The starting design was a helical minibinder of 70 residues that could not be placed with confidence on its target, the chloroplast ATP synthase epsilon chain of Cyanidioschyzon merolae.

Target sequence: MKMKIITPDGYVWDREIEEVILPSSTGQLGILAHHAPLLTALDIGVMRAKTAQGWVALVLFGGFAEVLNNQITILVNGAQEAHEIDLQHAQQEEAKALEQLQQAATPTAQIEARQNLAKWRARVQAVSFQI

Starting design: MSKEDEKTIKIIVEGIKEDVRKGNYDLSEEEVEALENMLEVHFKFKSAGDNEIAEIVLEKFLNLLKEAAQ

Predicted structure:
């Protein structure tokens, strides 16, 4: 099946895949070829896709996925490939993001801090899937 | 995406949630979250100057609401 990921900053990921595990709002969602039509919210989290060359991992920064006609279209706010992530840096930024959440005083600051923490946690997790 | 866009999203989503509570839409919580994410993506593509993709996302959003209407 074909999968496309497109982000507003011009990132494009377009590959033939056998299987994908998406960070759906309800949990991990596995999609195989000829899946029924589906629209789902995507959380900030790790996507894993099985390609002919093996499994790859990407961090997705929230959006939605549509499954239709044996094609998956993923429109997300941002994406980062796991192999581009420095684990030590991501762990340091995760620790900083946790401190920012603990110091957030307003509901708006708490929401922003939770999203930032989720992004750095997803980056750390994505590198772990490569190992 | 502007602060005005963020405020617009919140107003629209709160209106959709209210219509669900009244029985005017047949939408799950997951579907409401997907609709909210579609609005965010629409405004982000629009702000990036990709009006074609932004319009496609908006059209999908409107069609889902039309199908959900009671």
């Amino acid at each position: 099946m074909k999968m496309k990921i497109i982000t507003p900053d011009g990132y494009v990921w377009d590959r033939e895949i056998e299987e994908v595990i998406l960070p759906s709002s309800t949990g991990q969602l596995g999609i195989l070829a000829h899946h029924a039509p589906l629209l789902t919210a995507l959380d900030i989290g790790v996507m894993r896709a099985k390609t002919a060359q093996g499994w790859v991992a990407l961090v997705l920064f929230g959006g939605f996925a549509e499954v239709l006609n044996n094609q998956i279209t993923i429109l997300v706010n941002g994406a980062q490939e796991a192999h581009e992530i420095d684990l030590q840096h991501a762990q340091q930024e995760e620790a900083k993001a946790l401190e920012q959440l603990q110091q957030a005083a307003t509901p708006t600051a708490q929401i922003e801090a939770r999203q930032n923490l989720a992004k750095w946690r997803a980056r750390v997790q994505a590198v772990s899937f490569q190992i | 995406m502007s602060k005005e866009d963020e405020k617009t999203i919140k107003i629209i989503v709160e209106g959709i949630k209210e219509d669900v509570r009244k029985g005017n839409y047949d939408l799950s919580e997951e579907e409401v979250e997907a609709l909210e994410n579609m609005l965010e993506v629409h405004f982000k593509f629009k702000s990036a100057g990709d009006n074609e993709i932004a319009e496609i996302v908006l059209e999908k959003f409107l069609n889902l609401l039309k199908e959900a209407a009671q």

However plausible, the structures and binding effects described here were computed, not measured.

## Trial 1: Ala34Phe

The Ala34Phe variant's predicted affinity for the target remained as poor as that of the start. A large aromatic side chain at this point on the binder's second helix left its placement uncertain, and the substitution was dropped.

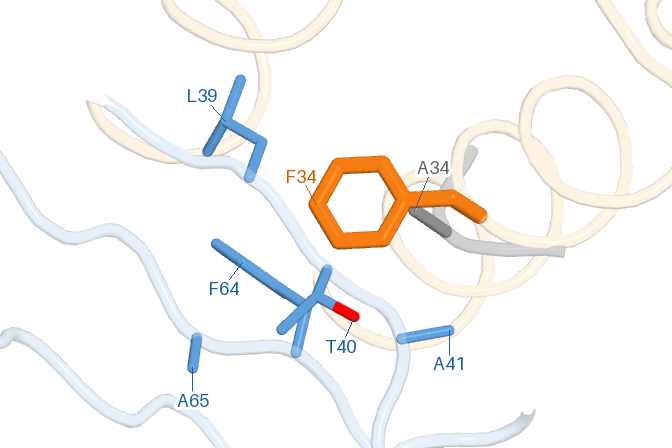
Ala34Phe, with the old side chain in gray, the new one in orange, and target residues including Leu39, Ala41 and Phe64 in blue. In every panel, a dashed line is a polar contact in that particular model; the text follows the consensus of the predictions, so the two can differ.

## Trial 2: Glu40Tyr

No effect on affinity was expected from Glu40Tyr. Exchanging a negative charge on the second helix for an aromatic ring produced no reliable interface, so the starting design was retained.

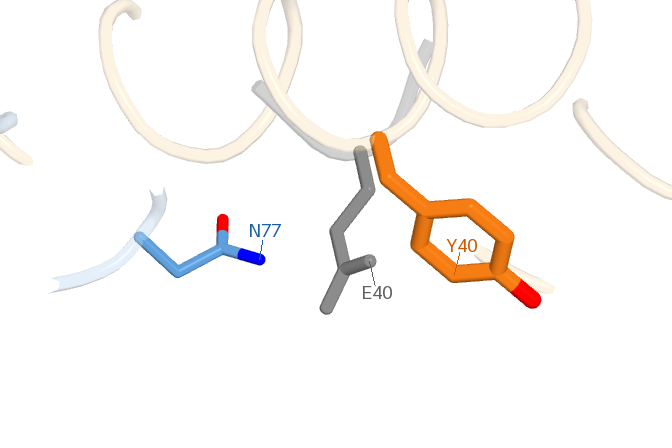
Glu40Tyr with target Asn77.

## Trial 3: Phe45Met

After Phe45Met, the modelled interface was plausibly as weak as before. Methionine kept this second-helix position hydrophobic while making it more flexible, but the binder still had no clear placement. Phenylalanine stayed.

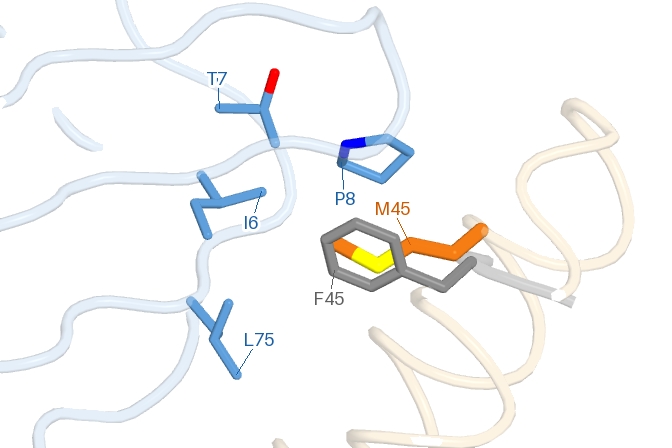
Phe45Met with target Ile6, Thr7, Pro8 and Leu75.

## Trial 4: Phe45Ser

The Phe45Ser variant's predicted affinity stayed equally low, and the small, polar serine was not kept. Because neither design docked convincingly, the comparison said little about whether this position mattered.

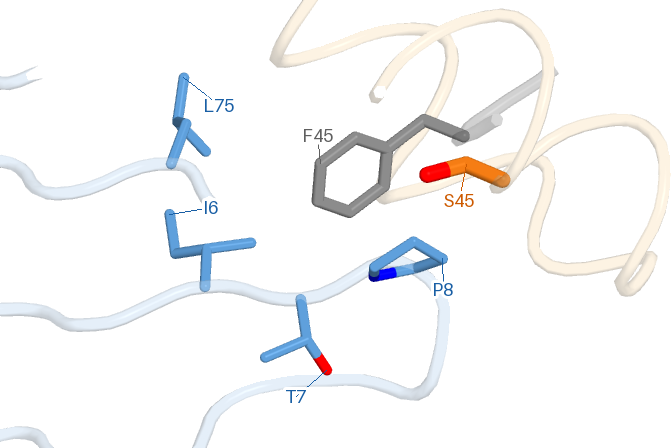
Phe45Ser with target Ile6, Thr7, Pro8 and Leu75.

## Trial 5: Glu33Ile and Asn37Gln

The predicted effect of Glu33Ile with Asn37Gln on affinity was beneficial. The binder now took a definite position. On its second helix, Gln37 lay against target Ala41 and Gly63 and hydrogen-bonded to the Gly63 backbone, while Ile33 grazed target Ala41.

Removing a charge beside a nonpolar residue may have helped, as may the hydrogen bond, but their contributions could not be separated. This variant became the best design so far.

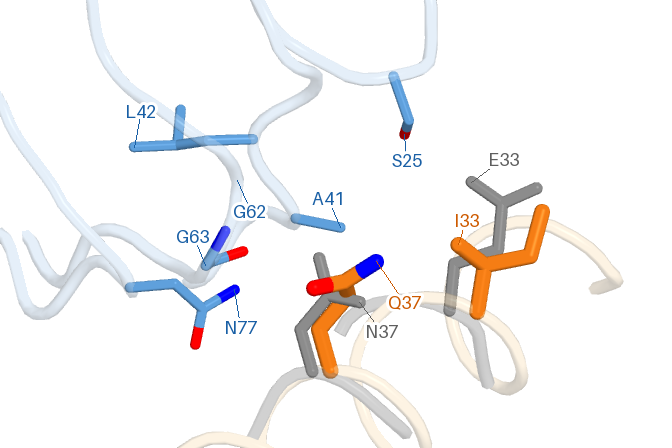
Glu33Ile and Asn37Gln with target residues including Ala41, Leu42 and Gly63.

## Trial 6: Leu64Ile

The modelled interface after Leu64Ile was plausibly as stable as that of the best design so far. Leucine on the binder's third helix had rested on target Leu39, which isoleucine only brushed. Meanwhile, binder Ile33 settled against target Ala41, perhaps compensating. Leucine was retained.

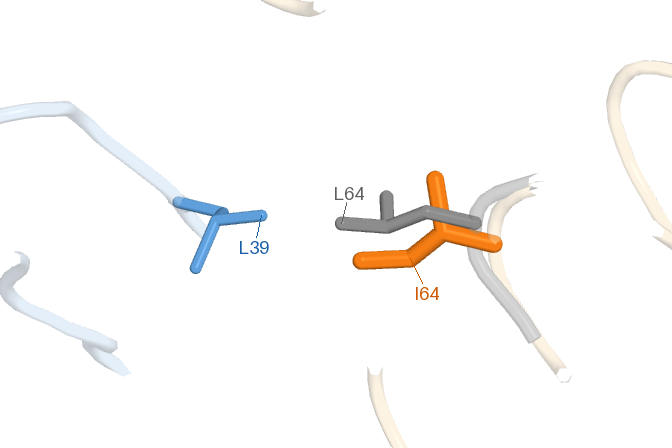
Binder Leu64Ile with target Leu39.

## Trial 7: Glu30Tyr

The Glu30Tyr variant's predicted affinity was roughly maintained. Both side chains reached from the second helix to Thr26 in a target loop, suggesting that this contact did not depend on a negative charge. The substitution was not carried forward.

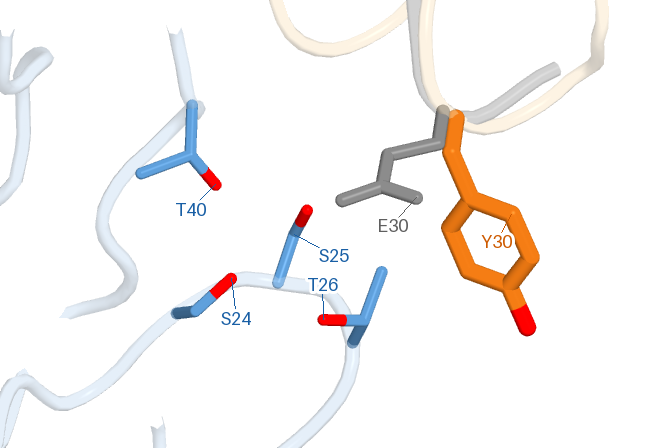
Glu30Tyr with target Ser24, Ser25, Thr26 and Thr40.

## Trial 8: Ala48Leu

The computed effect of Ala48Leu on affinity was strongly detrimental. Alanine on the second helix had sat against target Pro8, whereas the leucine variant could no longer be placed reliably. That contact alone did not explain so large a loss. Alanine stayed.

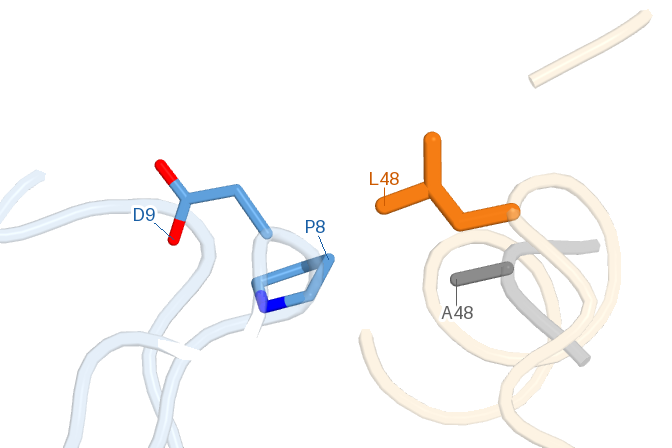
Ala48Leu with target Pro8 and Asp9.

## Trial 9: Ile33Trp

After Ile33Trp, the modelled interface was plausibly less stable. Isoleucine had made only glancing contact with target Ala41, and with tryptophan the binder's position became uncertain. The bulky indole ring may have been hard to accommodate there, and the substitution was discarded.

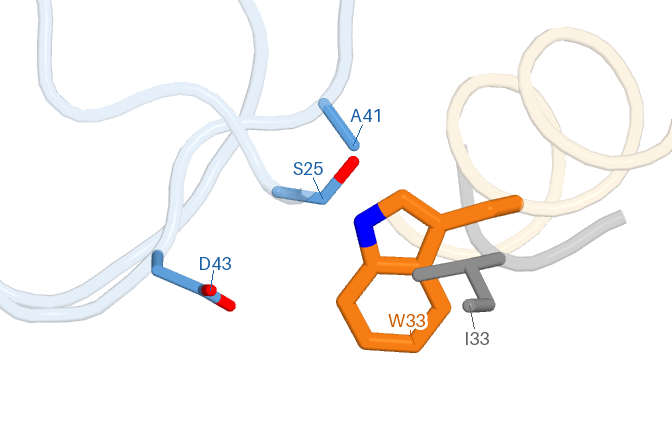
Ile33Trp with target Ser25, Ala41 and Asp43.

## Trial 10: Val57Ile

The Val57Ile variant's predicted affinity for the target increased. Valine on the third helix had packed against target Phe64; isoleucine kept that contact and also reached target Leu75. Its extra carbon probably allowed it to cover more of the hydrophobic surface formed by these strand residues. Ile57 joined Ile33 and Gln37 in the best design so far.

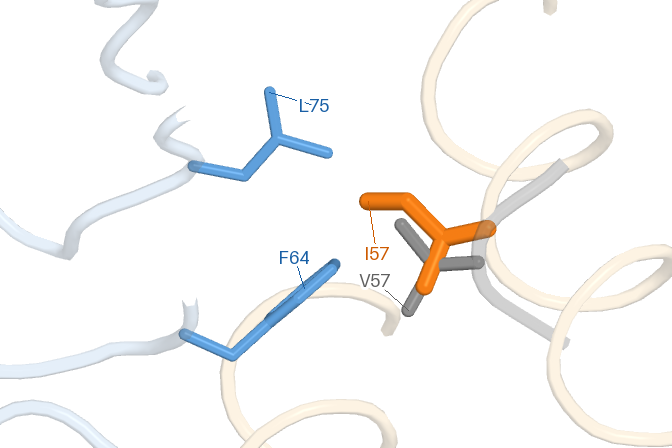
Val57Ile with target Phe64 and Leu75.

## Trial 11: Lys60Gly and Leu64Tyr

Together, Lys60Gly and Leu64Tyr were predicted to be highly detrimental to affinity. On the third helix, Lys60 had formed a salt bridge with target Glu66, and Leu64 had lightly touched target Leu39. The variant had no dependable placement.

Glycine removed the positive charge and tends to destabilize helices, while tyrosine added bulk and a polar hydroxyl. Either or both could have caused the loss, and neither was kept.

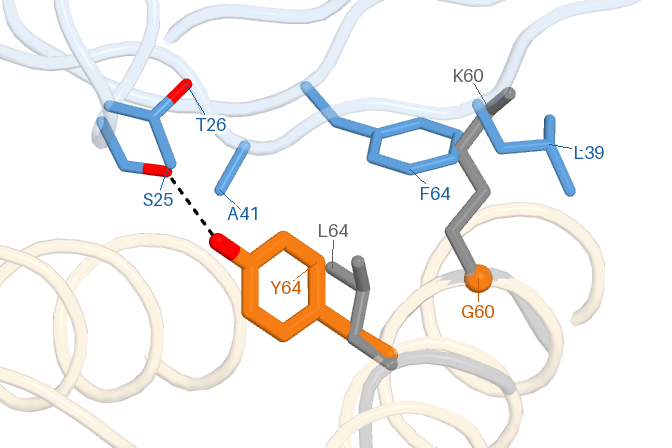
Lys60Gly and Leu64Tyr, with the old binder laid onto the new pose and target residues including Leu39, Ala41 and Phe64.

## Trial 12: Gln37Lys

The modelled interface after Gln37Lys was plausibly as stable as before. In the best design so far, Gln37 lay against target Gly63, though without its earlier hydrogen bond. Lysine made the same contact, suggesting that either long side chain could cover this part of the loop. Glutamine was retained.

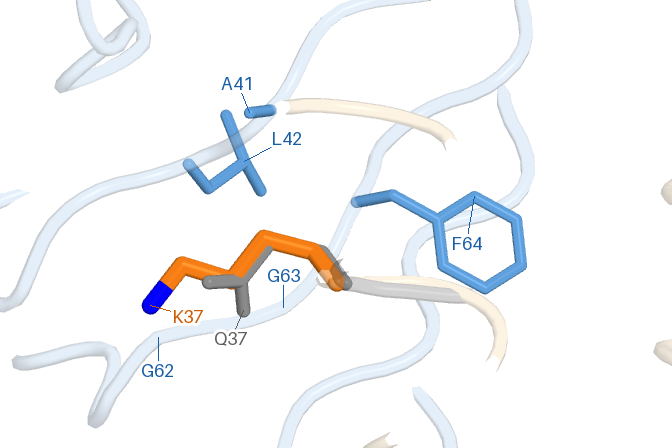
Gln37Lys with target residues including Leu42, Gly62 and Gly63.

## Trial 13: Ala34Leu, Gln37Asn and Glu40Tyr

With Ala34Leu, Gln37Asn and Glu40Tyr combined, predicted affinity increased greatly. Where binder Ala34 had met only target Ala41, leucine spread across target Leu39, Thr40, Ala41 and Phe64. Asn37, a return to the starting residue, remained against target Gly63 and hydrogen-bonded to the backbones of target Leu42 and Gly63. Binder Tyr40 just reached target Asn77, whereas glutamate had made no lasting contact.

Elsewhere, binder Val41 shifted from target Phe64 to Val76, and binder Lys44 lost a hydrogen bond to target Asn77. Broader hydrophobic packing and a shorter amide suited to the target backbone offered likely explanations for the gain, although no substitution could be credited alone. All three entered the best design so far.

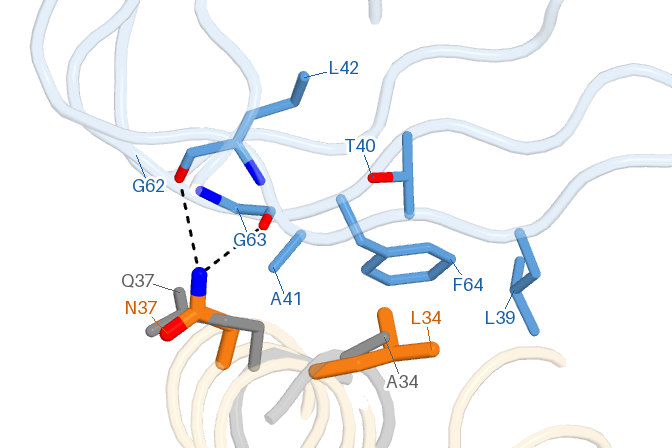
Ala34Leu and Gln37Asn with target residues including Leu39, Ala41, Leu42, Gly63 and Phe64.

## Trial 14: Phe45Ile, Ile57Phe and Leu64Val

The expected effect of Phe45Ile, Ile57Phe and Leu64Val on affinity was severely detrimental. Binder Phe45 had covered target Ile6, Thr7, Pro8 and Leu75; Ile57 had met target Phe64 and Leu75; and Leu64 had rested on target Leu39. After the substitutions, the binder no longer docked convincingly.

All the replacements were hydrophobic, so size and shape probably mattered, but the loss could not be assigned to one position. None was carried forward.

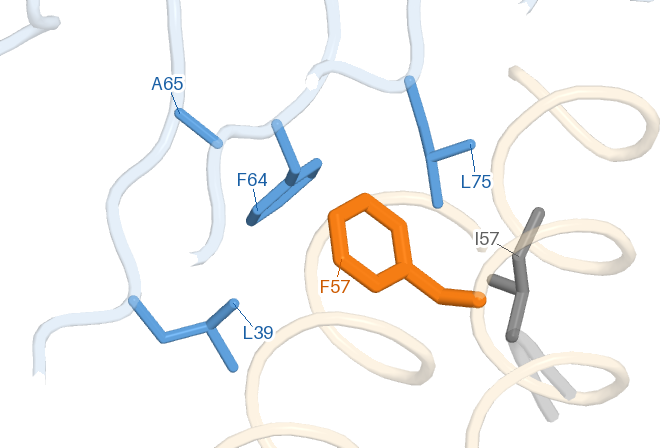
Ile57Phe with target Leu39, Phe64, Ala65 and Leu75.

## Trial 15: Ala48Trp

After Ala48Trp, the modelled interface was plausibly about as stable as before. Tryptophan preserved the contact with target Pro8 and extended to Asp9, while binder Lys44 gained a hydrogen bond to the backbone of target Asn77. These additions brought no clear predicted benefit, so alanine stayed. Tolerance of so large a residue suggested that bulk alone did not explain the Ala48Leu result, although that trial had used a different parent design.

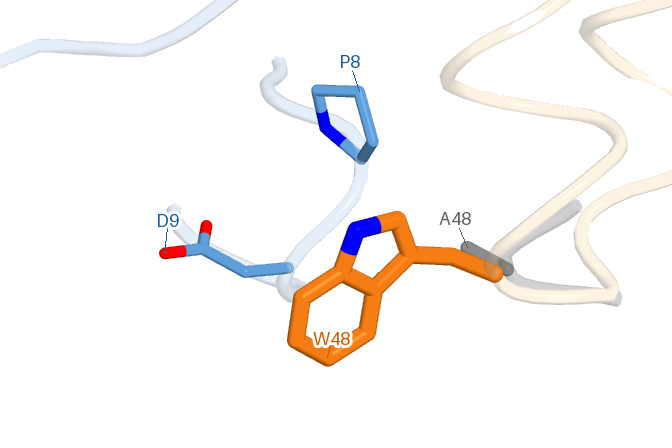
Ala48Trp with target Pro8 and Asp9.

## The design and its interface

The best design overall came from trial 13. It differed from the start by Glu33Ile, Ala34Leu, Glu40Tyr and Val57Ile, and it was predicted to bind far better, through a confidently modelled interface.

Final design: MSKEDEKTIKIIVEGIKEDVRKGNYDLSEEEVILLENMLYVHFKFKSAGDNEIAEIILEKFLNLLKEAAQ

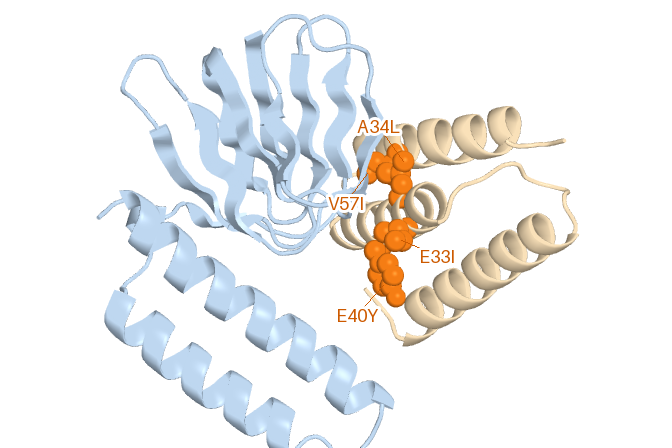
The whole final complex, with the target in pale blue, the binder in pale orange and side chains that differ from the start as orange spheres.

The predictions favored a binder that covered the target's strands with closely fitting hydrophobic side chains. On the second helix, Leu34 spanned target Leu39 to Ala41 and Phe64, Met38 met target Phe64, Val41 met target Leu75 and Val76, and the aromatic Phe45 covered target Ile6 to Pro8 and Leu75. On the third helix, Leu64 lay on target Leu39, and isoleucine was preferred to valine at position 57, where it bridged target Phe64 and Leu75.

Around this core, the favored design placed a short amide at binder position 37 for the backbones of target Leu42 and Gly63, and a positive charge at position 60 for target Glu66. Binder Glu30, Lys44 and Ala48 rested on target loops, and aromatic replacements at 30 and 48 offered no clear advantage. The predictions argued against tryptophan at 33, leucine at 48, glycine at 60 combined with tyrosine at 64, and the combination of isoleucine at 45, phenylalanine at 57 and valine at 64.